# Mutating a minibinder against a VapC family toxin

The target is a type II toxin-antitoxin system VapC family toxin from a Chloroflexia bacterium.

Target sequence: MIFLDANLFLRFLVPPESPELQRFAVQARSLWRGIRERTVRATTSEVVLHEVCYVLHSPRQYGYDVPKIVKAVTSLVMLPGLDFPSGDRDIYLRALDLWSQHPKLGFADSVIAARCERAGHELATFDRHFQDLSFLQLWQPASSGTDGT

Starting binder: MSKEQKETLEKLRVLRDYYRLAKERGEFSEESAERFRRILENAIDRVENGDEDLDFERVYRRVRTAWLEIFVMAFLESSN

All structures and binding outcomes here come from computed models of the complex, not from measurements.

## Helix 1 and the middle of helix 3

The first step is A22I, in binder helix 1, where Ala22 only grazes target Arg29. The mutant is predicted to bind more readily and becomes the baseline. Ile22 rests against that arginine, probably because the longer side chain reaches a surface that alanine leaves uncovered.

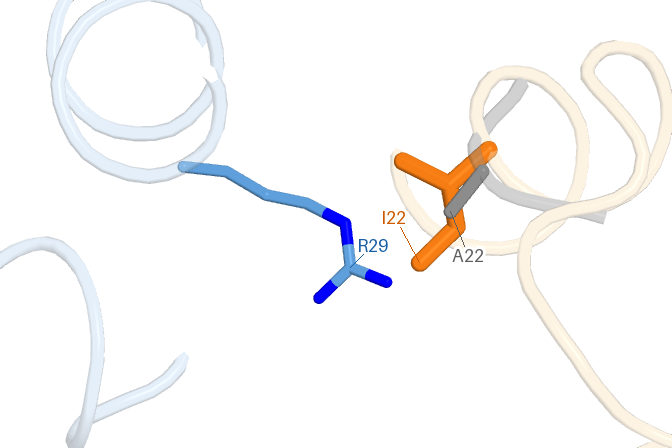
A22I beside target Arg29, with the old side chain gray, the new one orange and target residues blue. Dashes in these pictures mark polar contacts in a single prediction; some don't hold up in repeat predictions, and the text doesn't count them.

Next comes L68S in helix 3, where binder Leu68 contacts target Leu13, Tyr64 and Ala72. Under this mutation, predicted binding is about the same, and the baseline stands. Serine merely brushes target Leu13 and Tyr64, so the leucine's nonpolar contacts appear dispensable.

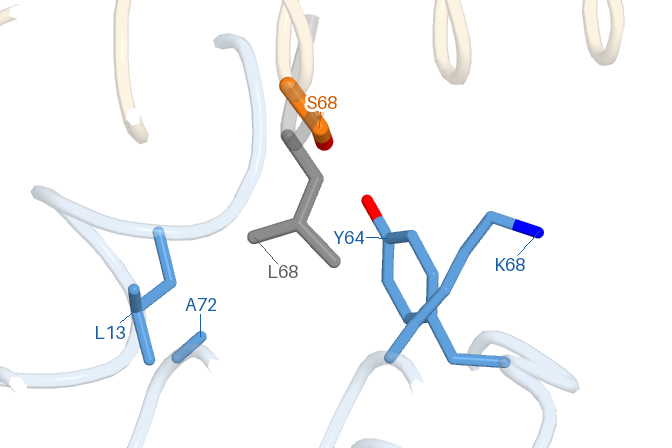
L68S with target Leu13, Tyr64, Lys68 and Ala72.

E10G/L15V changes binder Glu10, which has no steady target contact, and Leu15, which lies against target Pro15. With this pair, the modelled complex seems more tightly bound, and both mutations join the baseline. Val15 keeps the proline contact, while Gly10 stays off the interface. Binder Val14 now reaches target Pro16, and binder Trp67 meets target Val14 and hydrogen-bonds to the target's Phe12 backbone. The smaller valine may let its neighbors settle closer, but neither mutation is tested alone.

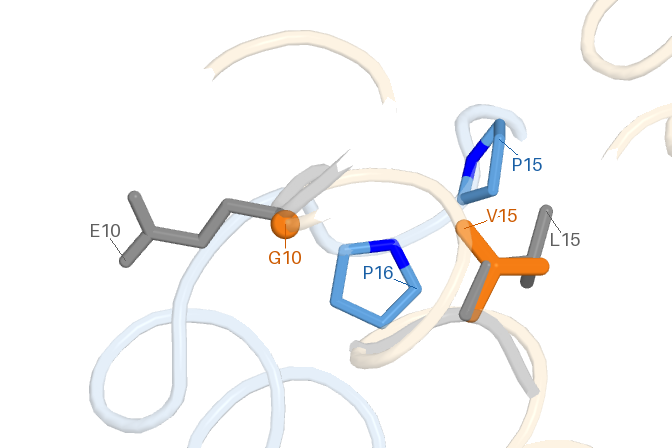
E10G/L15V with target Pro15 and Pro16.

## Along helix 3

F75E replaces binder Phe75, whose ring sits among target Phe12, Arg29, Trp32, Arg33 and Arg36, and whose backbone hydrogen-bonds to that last arginine. In the model this seems to hurt binding, so it is dropped. Glu75 forms a salt bridge with target Arg29 but loses the ring's contacts. Although the arginines make an acid look attractive, they also offer carbon chains and flat faces, which probably suit an aromatic ring better.

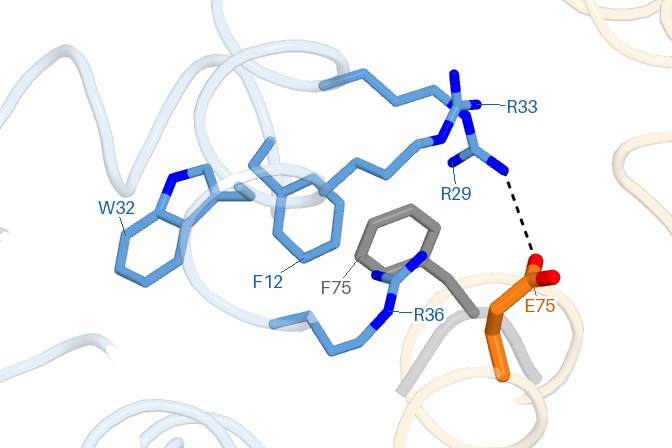
F75E with target Phe12, Arg29, Trp32, Arg33 and Arg36.

K11W/L68W alters binder Lys11, which touches target Glu17, and binder Leu68, now against target Tyr64, Lys68 and Ala72. The computed verdict is far worse binding, and neither mutation is kept. Trp11 adds a hydrogen bond to the target's Pro16 backbone, and Trp68 extends to target Leu13 and Leu56. However, binder Arg64 loses target Tyr64, and binder Thr65 loses target Lys68. The added bulk may displace helix 3, though either tryptophan could be responsible.

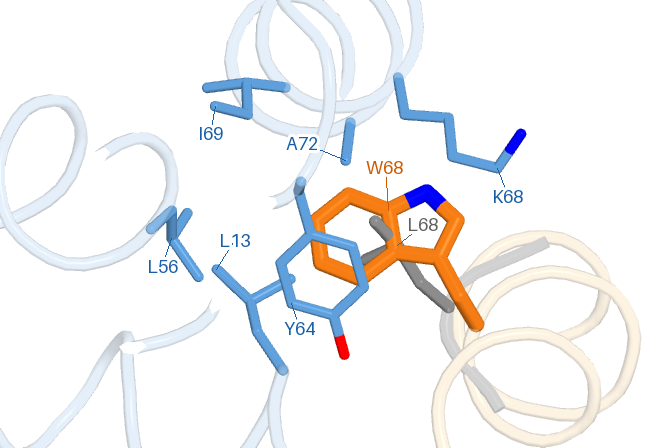
L68W with target Leu13, Leu56, Tyr64, Lys68, Ile69 and Ala72.

L68F changes that same leucine alone. I'd call it a loss for predicted binding, so leucine stays. Phenylalanine touches the same target residues, but binder Thr65 again leaves target Lys68, and binder Trp67 loses its hydrogen bond to target Phe12. A rigid ring may fit here only at its neighbors' expense.

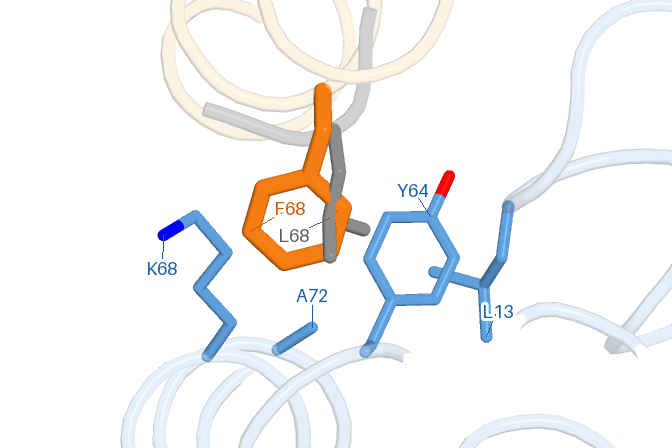
L68F with target Leu13, Tyr64, Lys68 and Ala72.

L68Q puts an amide where the leucine meets target Tyr64, Lys68 and Ala72. This version is expected to bind less readily and is set aside. Of those partners, Gln68 retains only Lys68, hydrogen-bonding to its backbone, and binder Trp67 loses its recently gained contacts. Since serine was tolerated on an earlier baseline, polarity alone is an unlikely cause. A longer polar side chain may be harder to accommodate.

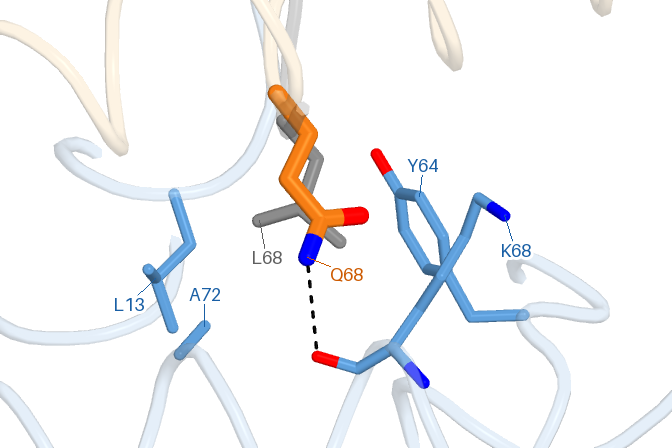
L68Q with target Leu13, Tyr64, Lys68 and Ala72.

F75Y adds a hydroxyl to the binder ring that sits in the target's patch of aromatics and arginines. Under this mutation, computed binding is worse, and phenylalanine stays. Tyr75 keeps target Phe12, Arg29 and the backbone bond to Arg36, but no longer lies against Trp32, Arg33 or Arg36. The site appears selective enough that even a hydroxyl shifts the ring.

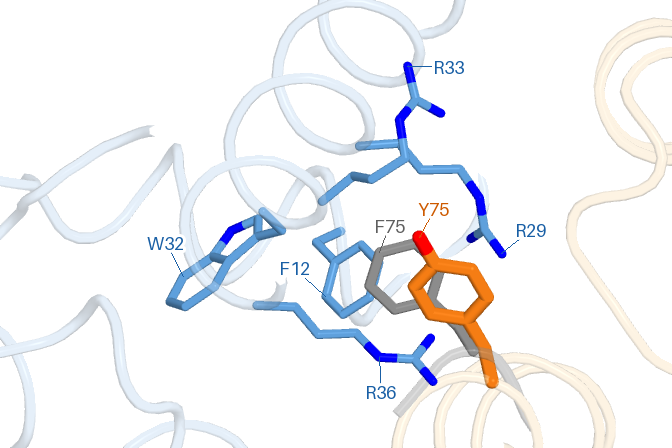
F75Y with target Phe12, Arg29, Trp32, Arg33 and Arg36.

## The middle of helix 1 and the end of helix 3

Y18F/V72S involves both helices. Binder Tyr18 touches target Pro16, Gln22, Ala25 and Val26 and hydrogen-bonds to the Ala25 backbone, while binder Val72 covers target Phe12 and Leu13. With this pair, the modelled complex seems much more loosely bound, and the baseline stands. Phe18 keeps the ring's contacts but loses the hydrogen bond, and Ser72 trades its nonpolar partners for target Lys71. Either loss, or both, could explain the drop.

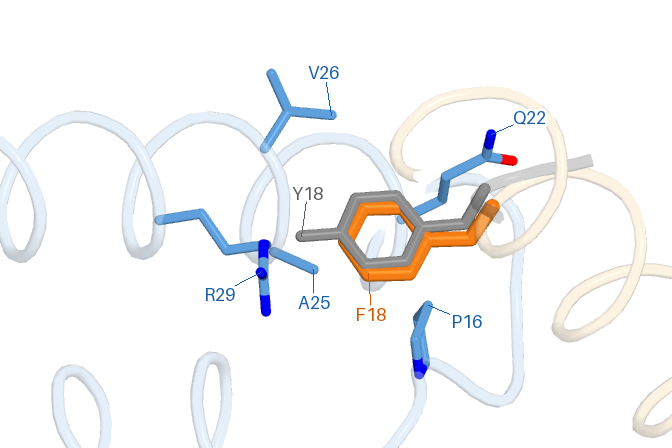
Y18F with target Pro16, Gln22, Ala25, Val26 and Arg29.

D17F/F75D replaces binder Asp17, which skims target Gln22, and binder Phe75, in the patch around target Trp32. The swap seems to hurt predicted binding and is discarded. Phe17 settles against target Gln22, but Asp75 has no steady partner, and binder Tyr18 and Tyr60 lose hydrogen bonds to target Ala25 and Glu17, respectively. As with F75E, vacating the ring's site is a likely cost.

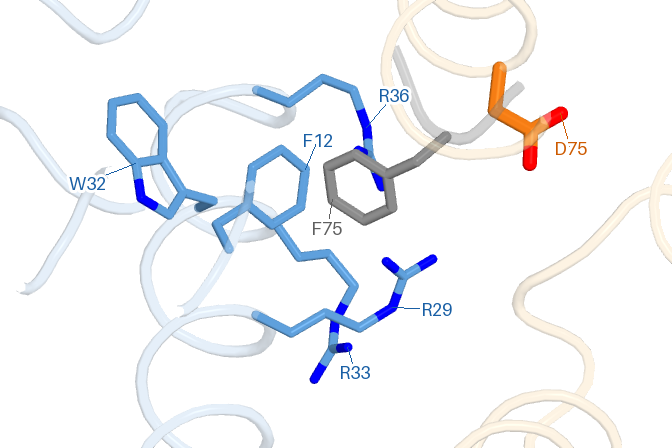
F75D with target Phe12, Arg29, Trp32, Arg33 and Arg36.

F75M/L76Y changes that ring together with binder Leu76, which contacts target Ser75, Leu76 and Leu79. The computed verdict is weaker binding, so neither is carried forward. Met75 only grazes target Arg36, and Tyr76 scarcely reaches target Ser75. Both replacements have ample nonpolar surface, which suggests that shape matters at this end of the helix.

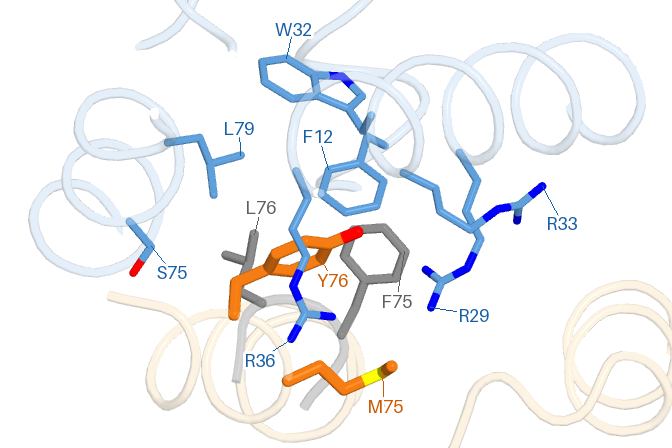
F75M/L76Y with target Phe12, Arg29, Trp32, Arg33, Arg36, Ser75 and Leu79.

D17N/F75I revisits binder Asp17, near target Gln22, and binder Phe75, in its aromatic and arginine patch. I'd count it a setback for predicted binding, and the baseline stands. Asn17 remains marginal, while Ile75 contacts only target Arg36. A branched aliphatic side chain probably cannot span the surface that the flat ring covers.

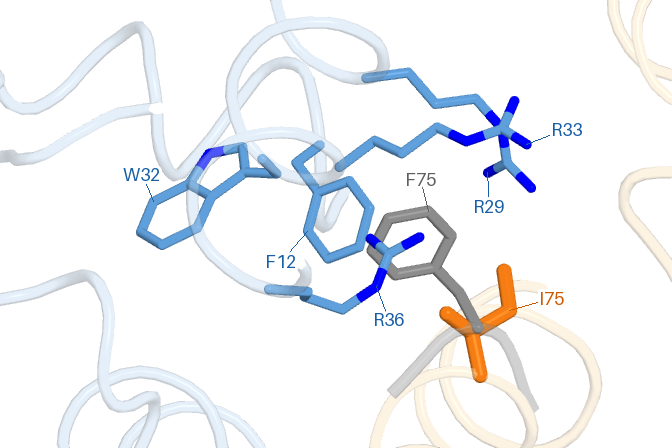
F75I with target Phe12, Arg29, Trp32, Arg33 and Arg36.

## The binder's loop and the target's Pro15 loop

F28Q/W67Y changes binder Phe28, a loop residue that brushes target Arg29, and binder Trp67. The tryptophan lies along target Val14, Pro15 and Pro16 and hydrogen-bonds to the backbone of target Phe12 and Leu13. The mutant is predicted to bind more readily, and both mutations enter the baseline. Gln28 hydrogen-bonds to target Arg29, and binder Glu27 exchanges its salt bridge to that arginine for a backbone hydrogen bond. Tyr67 rests on target Leu13, Val14 and Pro15 without the tryptophan's hydrogen bonds. The gain could come from the loop's new polar contacts, the smaller ring's fit, or both.

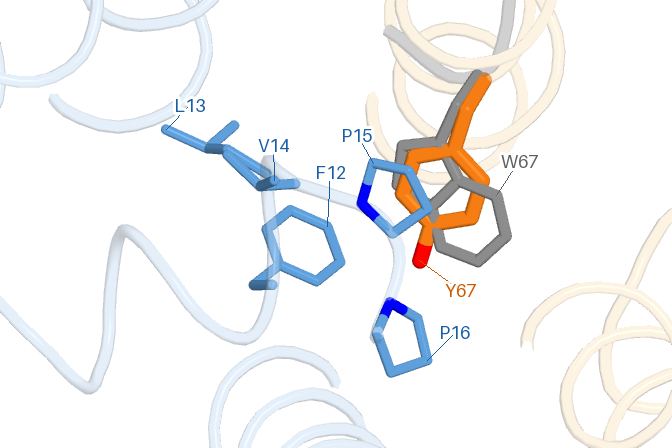
W67Y with target Phe12, Leu13, Val14, Pro15 and Pro16.

Y67Q/L68I replaces that tyrosine and binder Leu68, which now touches target Leu13, Tyr64, Lys68 and Ala72. Under this pair, modelled binding is worse, and neither is kept. Gln67 retains only target Pro15, and Ile68 only target Leu13 and Tyr64. Binder Tyr18 also loses its hydrogen bond. Position 67 may need a ring, although isoleucine's different branching could contribute.

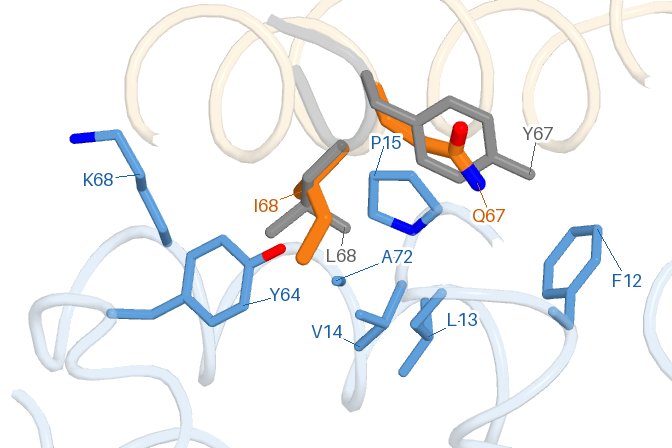
Y67Q/L68I with target Phe12, Leu13, Val14, Pro15, Tyr64, Lys68 and Ala72.

## Binder arginines and the C-terminal tail

R25A/S78A trims binder Arg25, which skims target Val26, and binder Ser78, which hydrogen-bonds to target Arg36. The modelled complex seems just as tightly bound, so the baseline is unchanged. Binder Ala25 has no steady contact, and Ala78 only brushes the target arginine. The serine's bond may be worth little, perhaps because water can substitute for it.

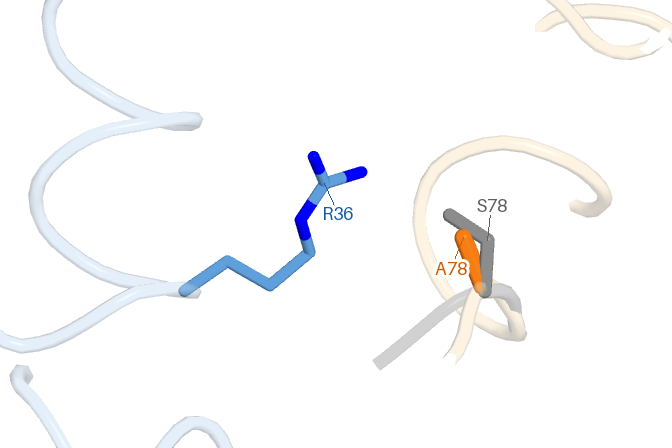
S78A with target Arg36.

R64A/S78Q changes the same serine and binder Arg64. This arginine touches target Pro15, Tyr62 and Tyr64, forms a salt bridge with target Glu17 and hydrogen-bonds to the Tyr62 backbone. The pair seems neutral for predicted binding and is not adopted. Ala64 keeps the Pro15 contact and an existing hydrogen bond from its own backbone to target Tyr64, while Gln78 both bonds to and lies against target Arg36. Either the arginine side chain contributes little or the glutamine compensates; the contacts do not settle which.

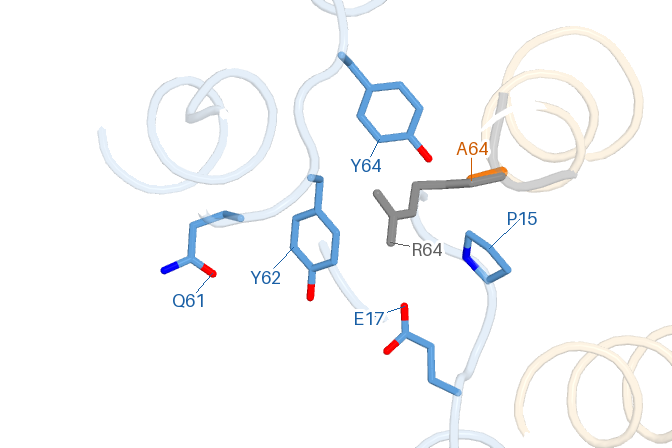
R64A with target Pro15, Glu17, Gln61, Tyr62 and Tyr64.

## The whole interface

The best design carries E10G/L15V/A22I/F28Q/W67Y. It is predicted to bind far better than the starting binder, and its interface is modelled with confidence.

Final binder: MSKEQKETLGKLRVVRDYYRLIKERGEQSEESAERFRRILENAIDRVENGDEDLDFERVYRRVRTAYLEIFVMAFLESSN

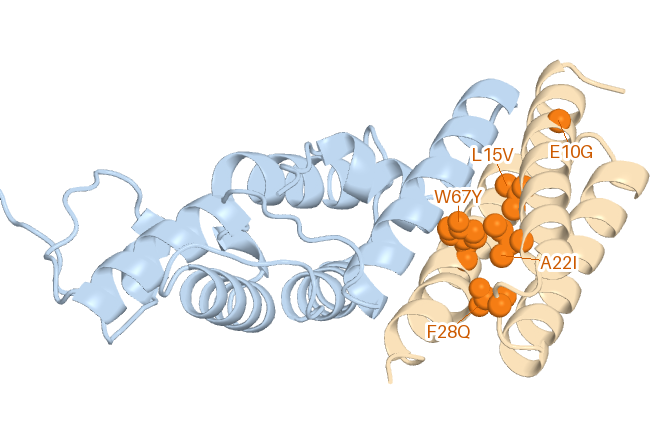
The final complex, with the target pale blue, the binder pale orange and the mutated side chains as orange spheres.

The predictions favor a well-fitted nonpolar face on binder helix 3. The clearest preference is phenylalanine at 75, among the target's aromatics and arginines. Binder Val72, Leu76 and an aromatic residue at 67 also appear useful, though that evidence comes from paired mutations. Position 68 suits leucine and tolerates serine.

On helix 1 and the following loop, the models favor isoleucine at 22 against target Arg29. Paired mutations also support valine at 15 against target Pro15, tyrosine at 18 bonding to the target backbone, and glutamine at 28 bonding to target Arg29.

The predictions argue against aromatic rings or glutamine at binder position 68, and against acids, tyrosine or aliphatic substitutes at 75. Near this target's arginines, they favor keeping a well-seated ring over trading it for a salt bridge.